# Designing an antibody Fv against ribosomal protein uL13

The target is bacterial large ribosomal subunit protein uL13, whose residues carry no prefix: MVKTAGILRVWHLLDCKEQTLGRLSTQIATLLIGKGKVDYTPHMDMGDFVVIINAKDIALTGNKLLDKQYSRHSGHPGGFRQESAGRLMERDPRKVIENAVRGMLPKNKLQDPRMSRLKVYQGKDHPHGEI

The starting Fv, numbered sequentially along its heavy (H:) and light (L:) chains: VH: EVKLVESGGDLVKPGGSLKLSCAASGFDFEGFALSWVRQTPDKRLEWVATIKAFGTGTYYPDSVKGRFTISRDNAKNTLYLQMSSLKSEDTAMYYCARFVMTEGREEHYWGQGTTVTVSS VL: DIELTQSPSSLTVTAGEKVTMSCKSSQSIPPNDYGKINLTWYQQKPGQPPKLLIYWVSNRASGVPDRFTGSGSGRDFTLTISSVQAEDLAVYYCQNRRDGRTTFGAGTKLELK

In silico complex, binder last:
């Protein structure tokens, strides 16, 4: 069938070292949405791929960020849990970044495709080659 | 159209300092990694620094680490290279470059270069 | 760091001849998760900055004539010009980018008789 015309997606790499969650999440969201592109159109998915390395090193600033509650479910009856961002950071820092970015994206049909282009890694190693 | 224009090259004495600039246009500057690459008089190409998108990481070879600092001013669409403790082997044409991987291809852009001469 | 060794350092040929030059890396360059190997060829004509010629071993950049062919894998890579033209007078460099670092070969200078 007919393919959608030539949206060319760029690969970006951002390093969490010496970065704060709020600032970095805004920058990530901008790239996933594609707002900086000359031909940007809000109803089209024009965003890029974003690779995040050293997620374990991201800084959470302010007590509100450290105390922010996140929910998870184990997939079993009675498995609902809440934990602080600080606790989630210890268990899986990638989820902290993913949750922050998701919250900054418009809640529409493009949210899931945008999030699928976000690749988050705890350390420096990733399989995507030189970005 | 992507443009990269270097400036600030000069004659300096060993031990001196110099700051190079690269004015960029034609792309969303802050979202792209940028590099400095130098070409020595014997025509060898040597990478000297890279800064990642939004300034989220810097990389240097051992030959310049501790002496050179790459930085960017995203509001001015300008890349910088601050050089200190200059040596004669730092004499070169300095290029600003953008090396980009996309889904289907690579796109590479270079400026015209600016000349730095370190001589006593 | 990876090292790239280019050979020969220079070539002198007649227009229309086939030219082959080599780039050998100190370590195998593996493909990434979508099968691409970061090995690039640049052409630099006198008085100009380097120009992208070949990326991912064998992909010609936009506007590059069909006479330029890249090949290789592992540690051994080749640039071939099937019929050298006068405008091909240049120095040719290979490049690898990996882990935030960039490495260039020393170059092969192509001269015409």
């Amino acid at each position: 069938m007919v393919k959608t015309a030539g949206i060319l997606r760029v690969w970006h790499l951002l390093d969490c070292k010496e970065q704060t969650l709020g600032r970095l999440s805004t920058q990530i969201a901008t790239l996933l949405i594609g707002k900086g592109k000359v031909d940007y159109t809000p109803h089209m998915d024009m965003g890029d791929f974003v690779v995040i390395i050293n997620a374990k090193d991201i800084a959470l600033t302010g007590n509100k960020l450290l105390d922010k509650q996140y929910s998870r479910h184990s997939g079993h009856p009675g498995g609902f849990r809440q934990e602080s961002a600080g606790r989630l950071m210890e268990r899986d820092p990638r989820k902290v970044i993913e949750n922050a970015v998701r919250g900054m994206l418009p809640k529409n049909k493009l949210q899931d495709p945008r999030m699928s282009r976000l690749k988050v890694y705890q350390g420096k190693d990733h399989p995507h080659g030189e970005i | 159209e992507v443009k990269l224009v270097e400036s600030g090259g000069d004659l300096v004495k060993p031990g001196g300092s110099l700051k190079l600039s690269c004015a960029a246009s034609g792309f969303d500057f802050e979202g792209f990694a940028l590099s400095w690459v130098r070409q020595t008089p014997d025509k060898r190409l040597e990478w000297v620094a890279t800064i990642k998108a939004f300034g989220t990481g810097t990389y240097y070879p051992d030959s310049v680490k501790g002496r050179f600092t790459i930085s960017r001013d995203n509001a001015k669409n300008t890349l910088y290279l601050q050089m200190s403790s200059l040596k004669s082997e730092d004499t070169a044409m300095y290029y600003c470059a953008r090396f980009v991987m996309t889904e289907g291809r690579e796109e590479h852009y270079w400026g015209q270069g600016t000349t730095v001469t370190v001589s006593s | 760091d990876i090292e790239l060794t280019q050979s020969p350092s220079s070539l002198t040929v007649t227009a229309g001849e086939k030219v082959t030059m080599s780039c050998k890396s100190s370590q195998s360059i593996p493909p990434n998760d979508y099968g691409k190997i970061n090995l690039t060829w640049y052409q630099q004509k006198p008085g100009q900055p380097p120009k992208l010629l070949i990326y991912w071993v064998s992909n010609r950049a936009s506007g590059v004539p069909d006479r330029f062919t890249g090949s290789g894998s592992g540690r051994d890579f080749t640039l071939t010009i099937s019929s050298v033209q006068a405008e091909d007078l240049a120095v040719y460099y290979c490049q690898n980018r990996r882990d935030g670092r960039t490495t260039f070969g020393a170059g092969t200078k192509l001269e015409l008789k």

Every structure and every effect on binding described here comes from computation rather than experiment.

## 1. L:D33E

Predicted affinity decreases sharply with L:D33E. In CDR-L1, the aspartate hydrogen-bonds to H128 and pairs its backbone with that of P127. Glutamate adds only a methylene, yet the complex can no longer be modelled reliably, so the cause is unclear. The starting Fv remains the template, the design on which changes are made.

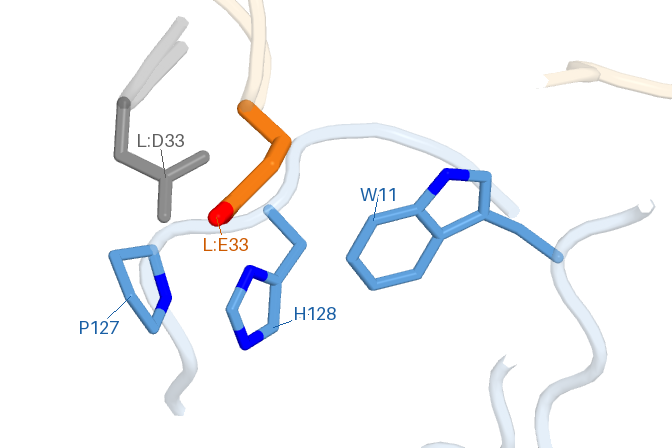
L:D33E is overlaid on the earlier pose, with the old side chain gray, the new one orange, and target W11, P127 and H128 blue. These views use one predicted model apiece and draw its polar contacts as dashes; the text counts only contacts that most of the models share.

## 2. H:G31I + H:M101K + L:D33E

H:G31I + H:M101K + L:D33E outperforms the start in silico and becomes the template. H:I31 keeps its backbone hydrogen bond to H12 and adds packing against H12 and L31, which glycine lacked. H:K101 retains backbone pairing with W11, trading contact with I131 for a hydrogen bond to the H128 backbone.

L:E33 now rests against W11 and H128 without the aspartate's hydrogen bonds, and L:Y34 bonds to W11. H:D28 loses its hold on G36, as does L:N32 on H128. Since L:D33E alone is disfavored, the heavy-chain changes probably supply the gain, though their shares are unknown.

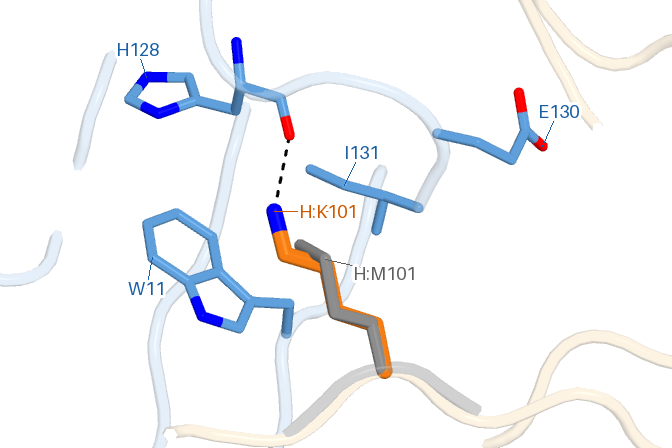
H:M101K is shown with target W11, H128, E130 and I131.

## 3. H:K52E + H:T56R

The calculation strongly disfavors H:K52E + H:T56R. In the template's CDR-H2, H:K52 forms a salt bridge with E130, and H:T56 lies against L14 and Q19. No dependable pose emerges for the pair. Glutamate may repel E130, or arginine may crowd the threonine's site.

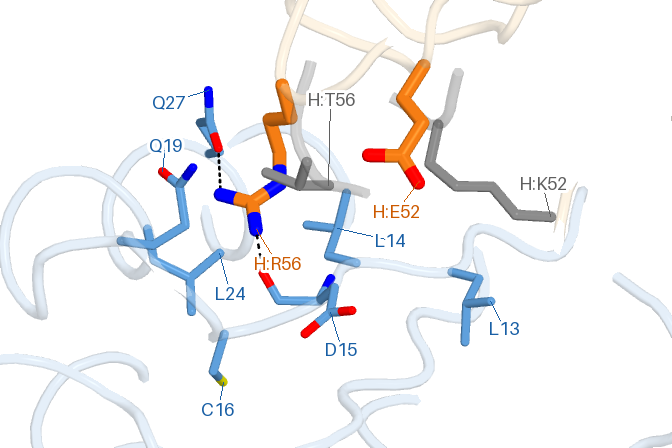
H:K52E + H:T56R appears with target L13, L14, D15 and Q19.

## 4. H:K101Y

H:K101Y is predicted to be very harmful. This CDR-H3 lysine lies along W11 and bonds to the H128 backbone, whereas tyrosine leaves the binding mode uncertain. Methionine and lysine both fit here, suggesting room for a flexible chain but not a broad ring.

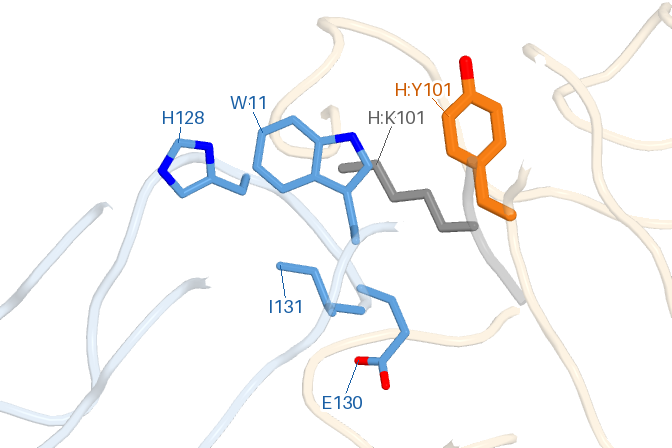
H:K101Y is overlaid on the template's pose near target W11, H128, E130 and I131.

## 5. H:F54W + L:N32S + L:R97G

H:F54W + L:N32S + L:R97G underperforms badly in silico. The template's H:F54 covers L14, Q27 and L31, L:R97 leans on E130, and L:N32 only grazes the target. The new contacts cannot be trusted. Glycine may remove support for E130 or loosen CDR-L3, but no single change can be blamed.

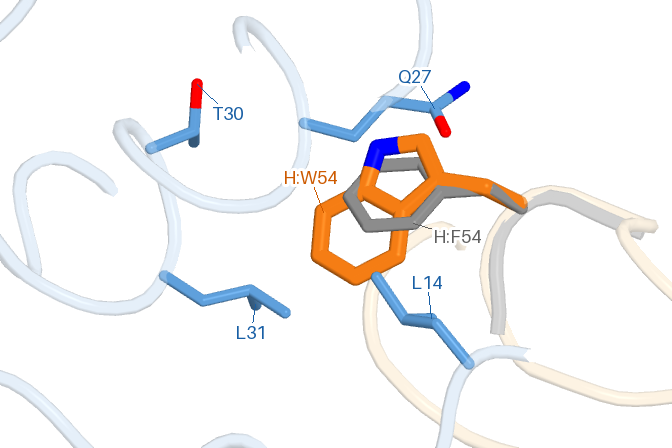
H:F54W is placed on the template's pose beside target L14, Q27, T30 and L31.

## 6. H:K52L

Predicted affinity increases with H:K52L, making it the new template. Leucine gives up the E130 salt bridge and a hydrogen bond to the I131 backbone, but contacts L14 as well as L13. Elsewhere, H:Y59 bonds to D15, while E130 gains contacts with H:K101 and L:N38 and loses its bond to L:G100. Burying the target's leucines plausibly outweighs an ion pair, which must compete with water.

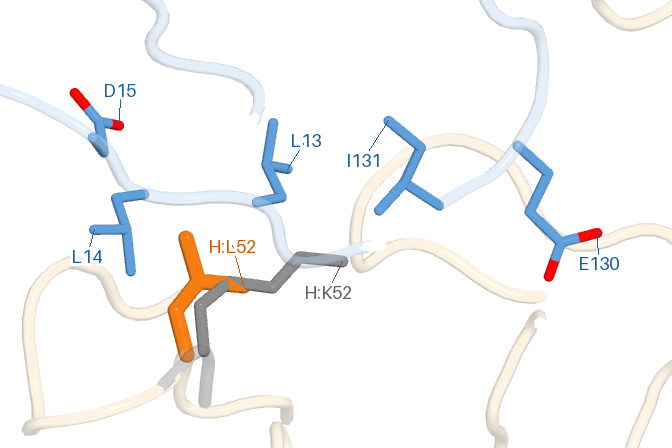
H:K52L is shown among target L13, L14, D15, E130 and I131.

## 7. H:Y59I + L:D99F

H:Y59I + L:D99F is predicted to be harmless but brings no gain, so the template stays. Isoleucine loses the tyrosine's hydrogen bond to D15. L:F99 still meets H126, but drops the L13 contact and the bonds to H126 and I131. New backbone bonds from L:F99 and L:G100 to E130 may compensate.

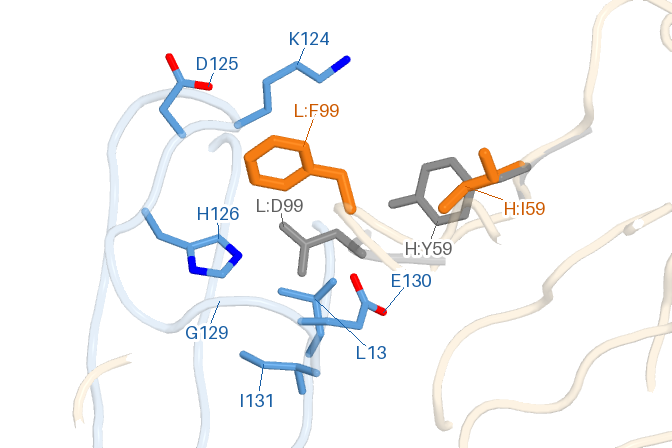
H:Y59I + L:D99F is drawn with target L13, H126, E130 and I131.

## 8. L:N32D + L:E33S + L:R97K

The calculation is indifferent to L:N32D + L:E33S + L:R97K, which is not kept. L:D32 settles against G129, L:S33 exchanges W11 for hydrogen bonds to the P127 backbone, and L:Y34 switches from W11 to H128. L:K97 trades the E130 salt bridge for a bond to the I131 backbone. CDR-L1 appears to have alternative arrangements of similar value.

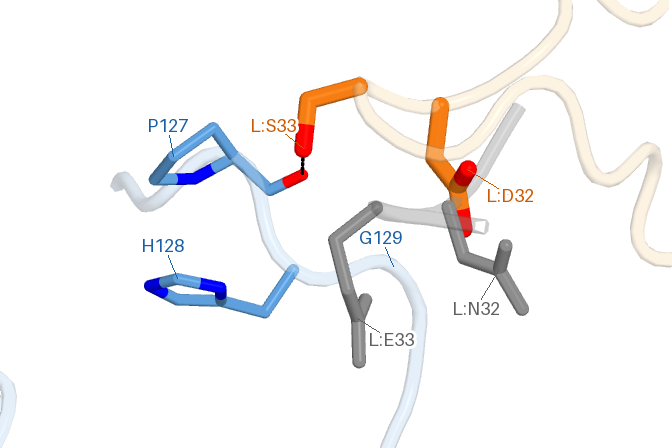
L:N32D + L:E33S is shown near target P127, H128 and G129, with the old binder overlaid on the new pose.

## 9. H:R105L + L:R97K

With H:R105L + L:R97K, predicted affinity holds steady, and the template stands. Leucine contacts L8 as arginine does, suggesting that this contact needs no charge. L:K97 again stays against E130 and bonds to I131 without the salt bridge, while H:T102 picks up R9 and V10.

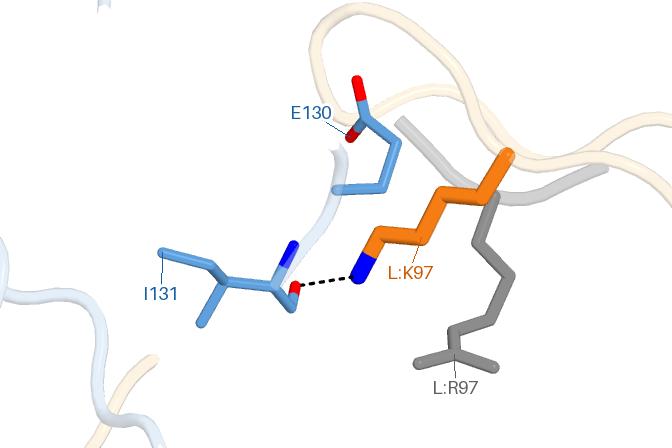
L:R97K appears beside target E130 and I131.

## 10. H:F54I + L:N38A

H:F54I + L:N38A is disfavored by the calculation. Isoleucine reaches L14 and Q27 but misses L31, and neighboring H:L52 loses L14. Alanine still touches E130 but lacks the asparagine's hydrogen bond. Poorer coverage of the target helix, the missing polar group, or both could account for the loss.

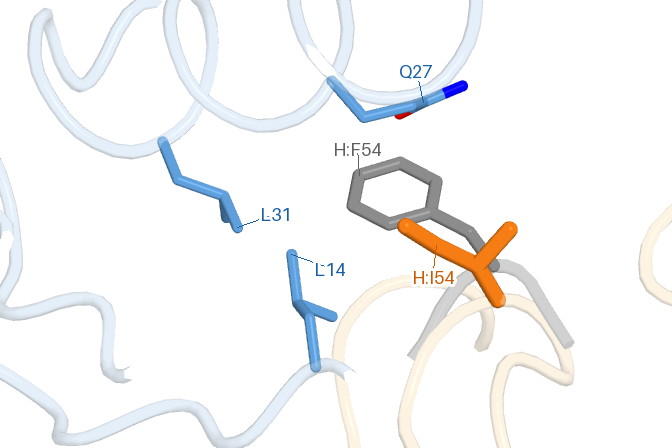
H:F54I is shown with target L14, Q27 and L31.

## 11. H:A53Y + H:F54V + L:Y34V

Predicted affinity decreases steeply for H:A53Y + H:F54V + L:Y34V. The changes put a large ring where H:A53 skims L13 and L14, shrink the side chain covering Q27 and L31, and remove the tyrosine that bonds to W11. Crowding and lost contacts are both plausible, but the pose is too uncertain to decide.

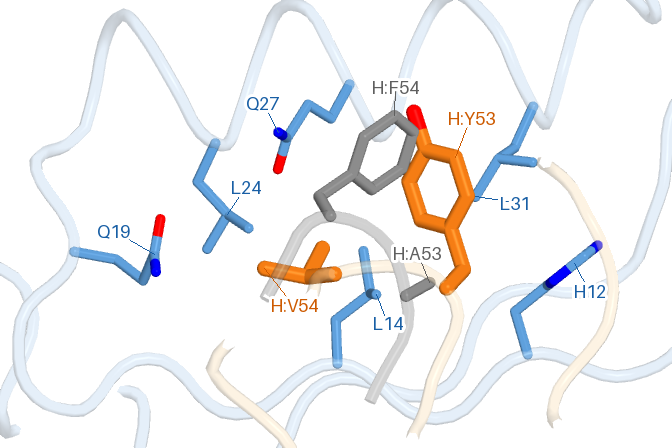
H:A53Y + H:F54V is drawn with target H12, L14, Q27 and L31.

## 12. H:R105N + H:E107D + L:N32W

H:R105N + H:E107D + L:N32W roughly matches the template in silico and is set aside. Tryptophan adds packing against W11 and G129, and L:E33 gains a bond to H128. Meanwhile H:N105 nearly lets go of L8, and H:D107 has no lasting contact. Gains and losses may cancel.

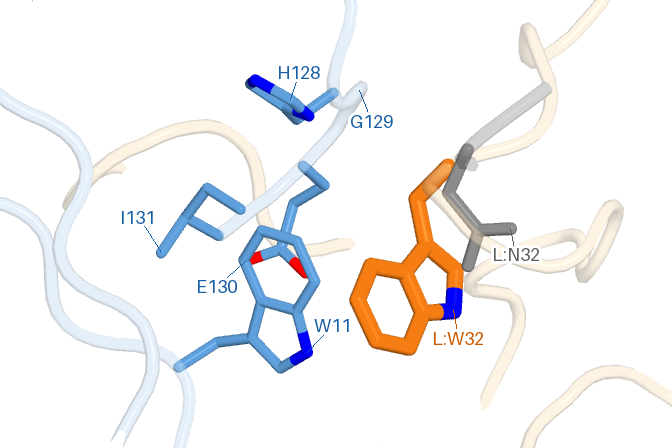
L:N32W appears with target W11, H128 and G129.

## 13. L:N38S + L:D99T

L:N38S + L:D99T is predicted to be helpful and becomes the template. Serine stays against E130 without the asparagine's hydrogen bond, and L:W56 now bonds to that residue. L:T99 loses packing on L13 and H126, but keeps the H126 hydrogen bond and pairs backbone to backbone with I131. L:E33 also bonds to H128. Compact, neutral side chains may let the target's tail settle better, although neither change is tested alone.

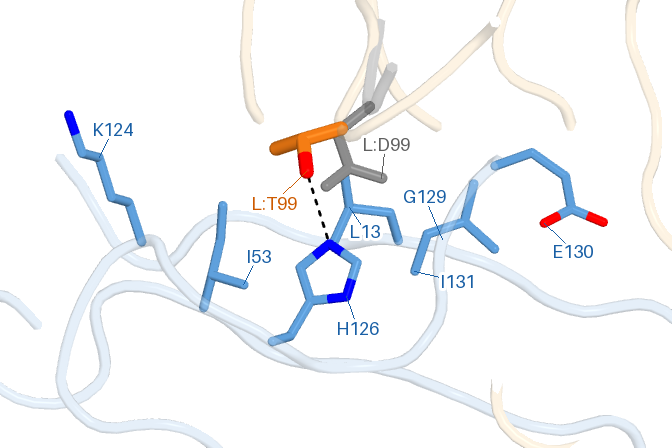
L:D99T is shown with target L13, H126, E130 and I131.

## 14. L:Y34R + L:S38T

Predicted affinity hardly moves with L:Y34R + L:S38T, so the template is retained. Arginine abandons the tyrosine's contacts with W11, while threonine touches G129 as well as E130. Renewed contacts from L:N32 to H128 and from L:E33 to P127 may offset the loss.

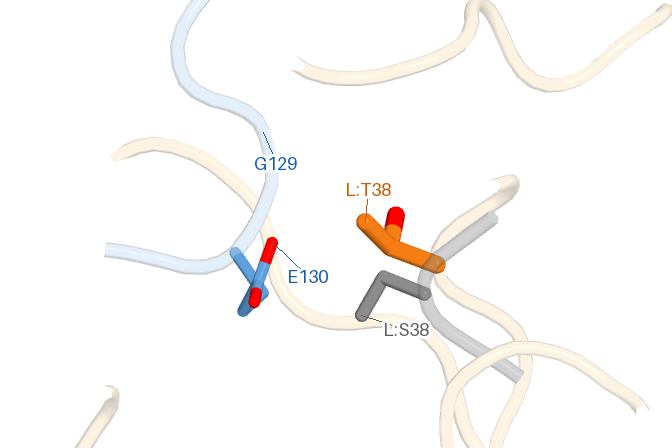
L:S38T is drawn beside target G129 and E130.

## 15. H:D28L + L:R97I

The calculation neither favors nor disfavors H:D28L + L:R97I, and the pair is dropped. Leucine makes fuller contact with G36. Isoleucine loses the arginine's bond to the E130 backbone but still rests against that residue, suggesting that positive charge is dispensable here.

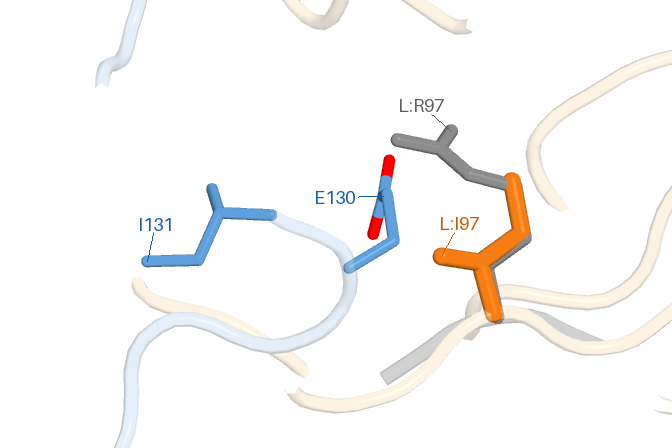
L:R97I is shown next to target E130 and I131.

## 16. H:F54W + L:R98E

H:F54W + L:R98E is predicted to be harmless, without displacing the template. Tryptophan keeps Q27 and L31 but loses L14. L:E98 makes no stable contact where arginine brushed the tail, and its neighbors L:R97 and L:T99 lose bonds to the tail's backbone. Tryptophan's tolerance here hints that the light-chain changes hurt design 5, though the templates differ.

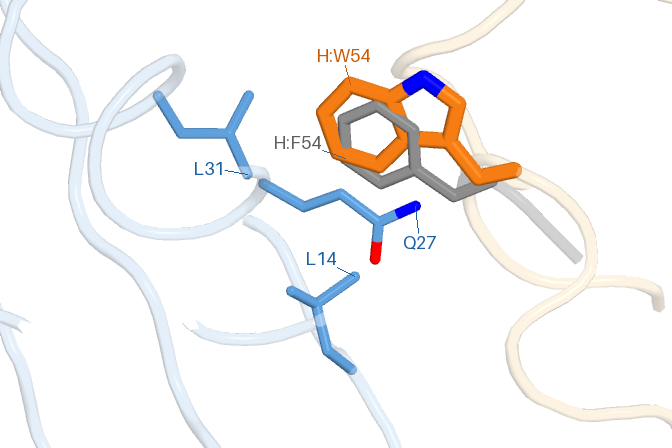
H:F54W appears with target L14, Q27 and L31.

## What uL13 wants from a binder

Design 13 is the best overall and far outperforms the start in silico, with a confidently modelled interface. It carries H:G31I + H:K52L + H:M101K + L:D33E + L:N38S + L:D99T.

Its sequence: VH: EVKLVESGGDLVKPGGSLKLSCAASGFDFEIFALSWVRQTPDKRLEWVATILAFGTGTYYPDSVKGRFTISRDNAKNTLYLQMSSLKSEDTAMYYCARFVKTEGREEHYWGQGTTVTVSS VL: DIELTQSPSSLTVTAGEKVTMSCKSSQSIPPNEYGKISLTWYQQKPGQPPKLLIYWVSNRASGVPDRFTGSGSGRDFTLTISSVQAEDLAVYYCQNRRTGRTTFGAGTKLELK

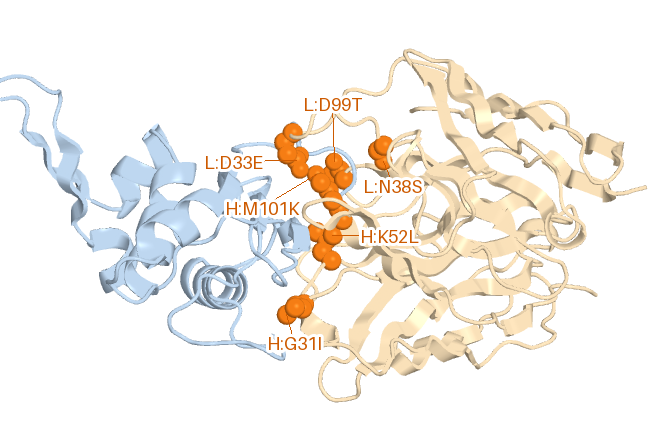
The final complex shows the target in pale blue and the binder in pale orange, with changed side chains as orange spheres.

The predictions favor nonpolar cover for target L13, L14 and L31, supplied by H:I31, H:L52 and the aromatic ring of H:F54. Of these, only the leucine's benefit is isolated. CDR-H3 pairs its backbone with W11 and R9 through H:K101 and H:E103, and a long, flexible side chain appears to suit the former. Around the tail, from H126 to I131, the small polar pair L:S38 and L:T99 is favored, while several other light-chain contacts can be exchanged at little predicted cost.

The calculations argue against tyrosine in place of H:K101 and against L:D33E alone in the starting Fv. Less certainly, because these changes come in groups, they discourage shrinking H:F54, placing an acid at H:52, adding bulk at H:A53 or H:T56, and reducing L:R97 to glycine.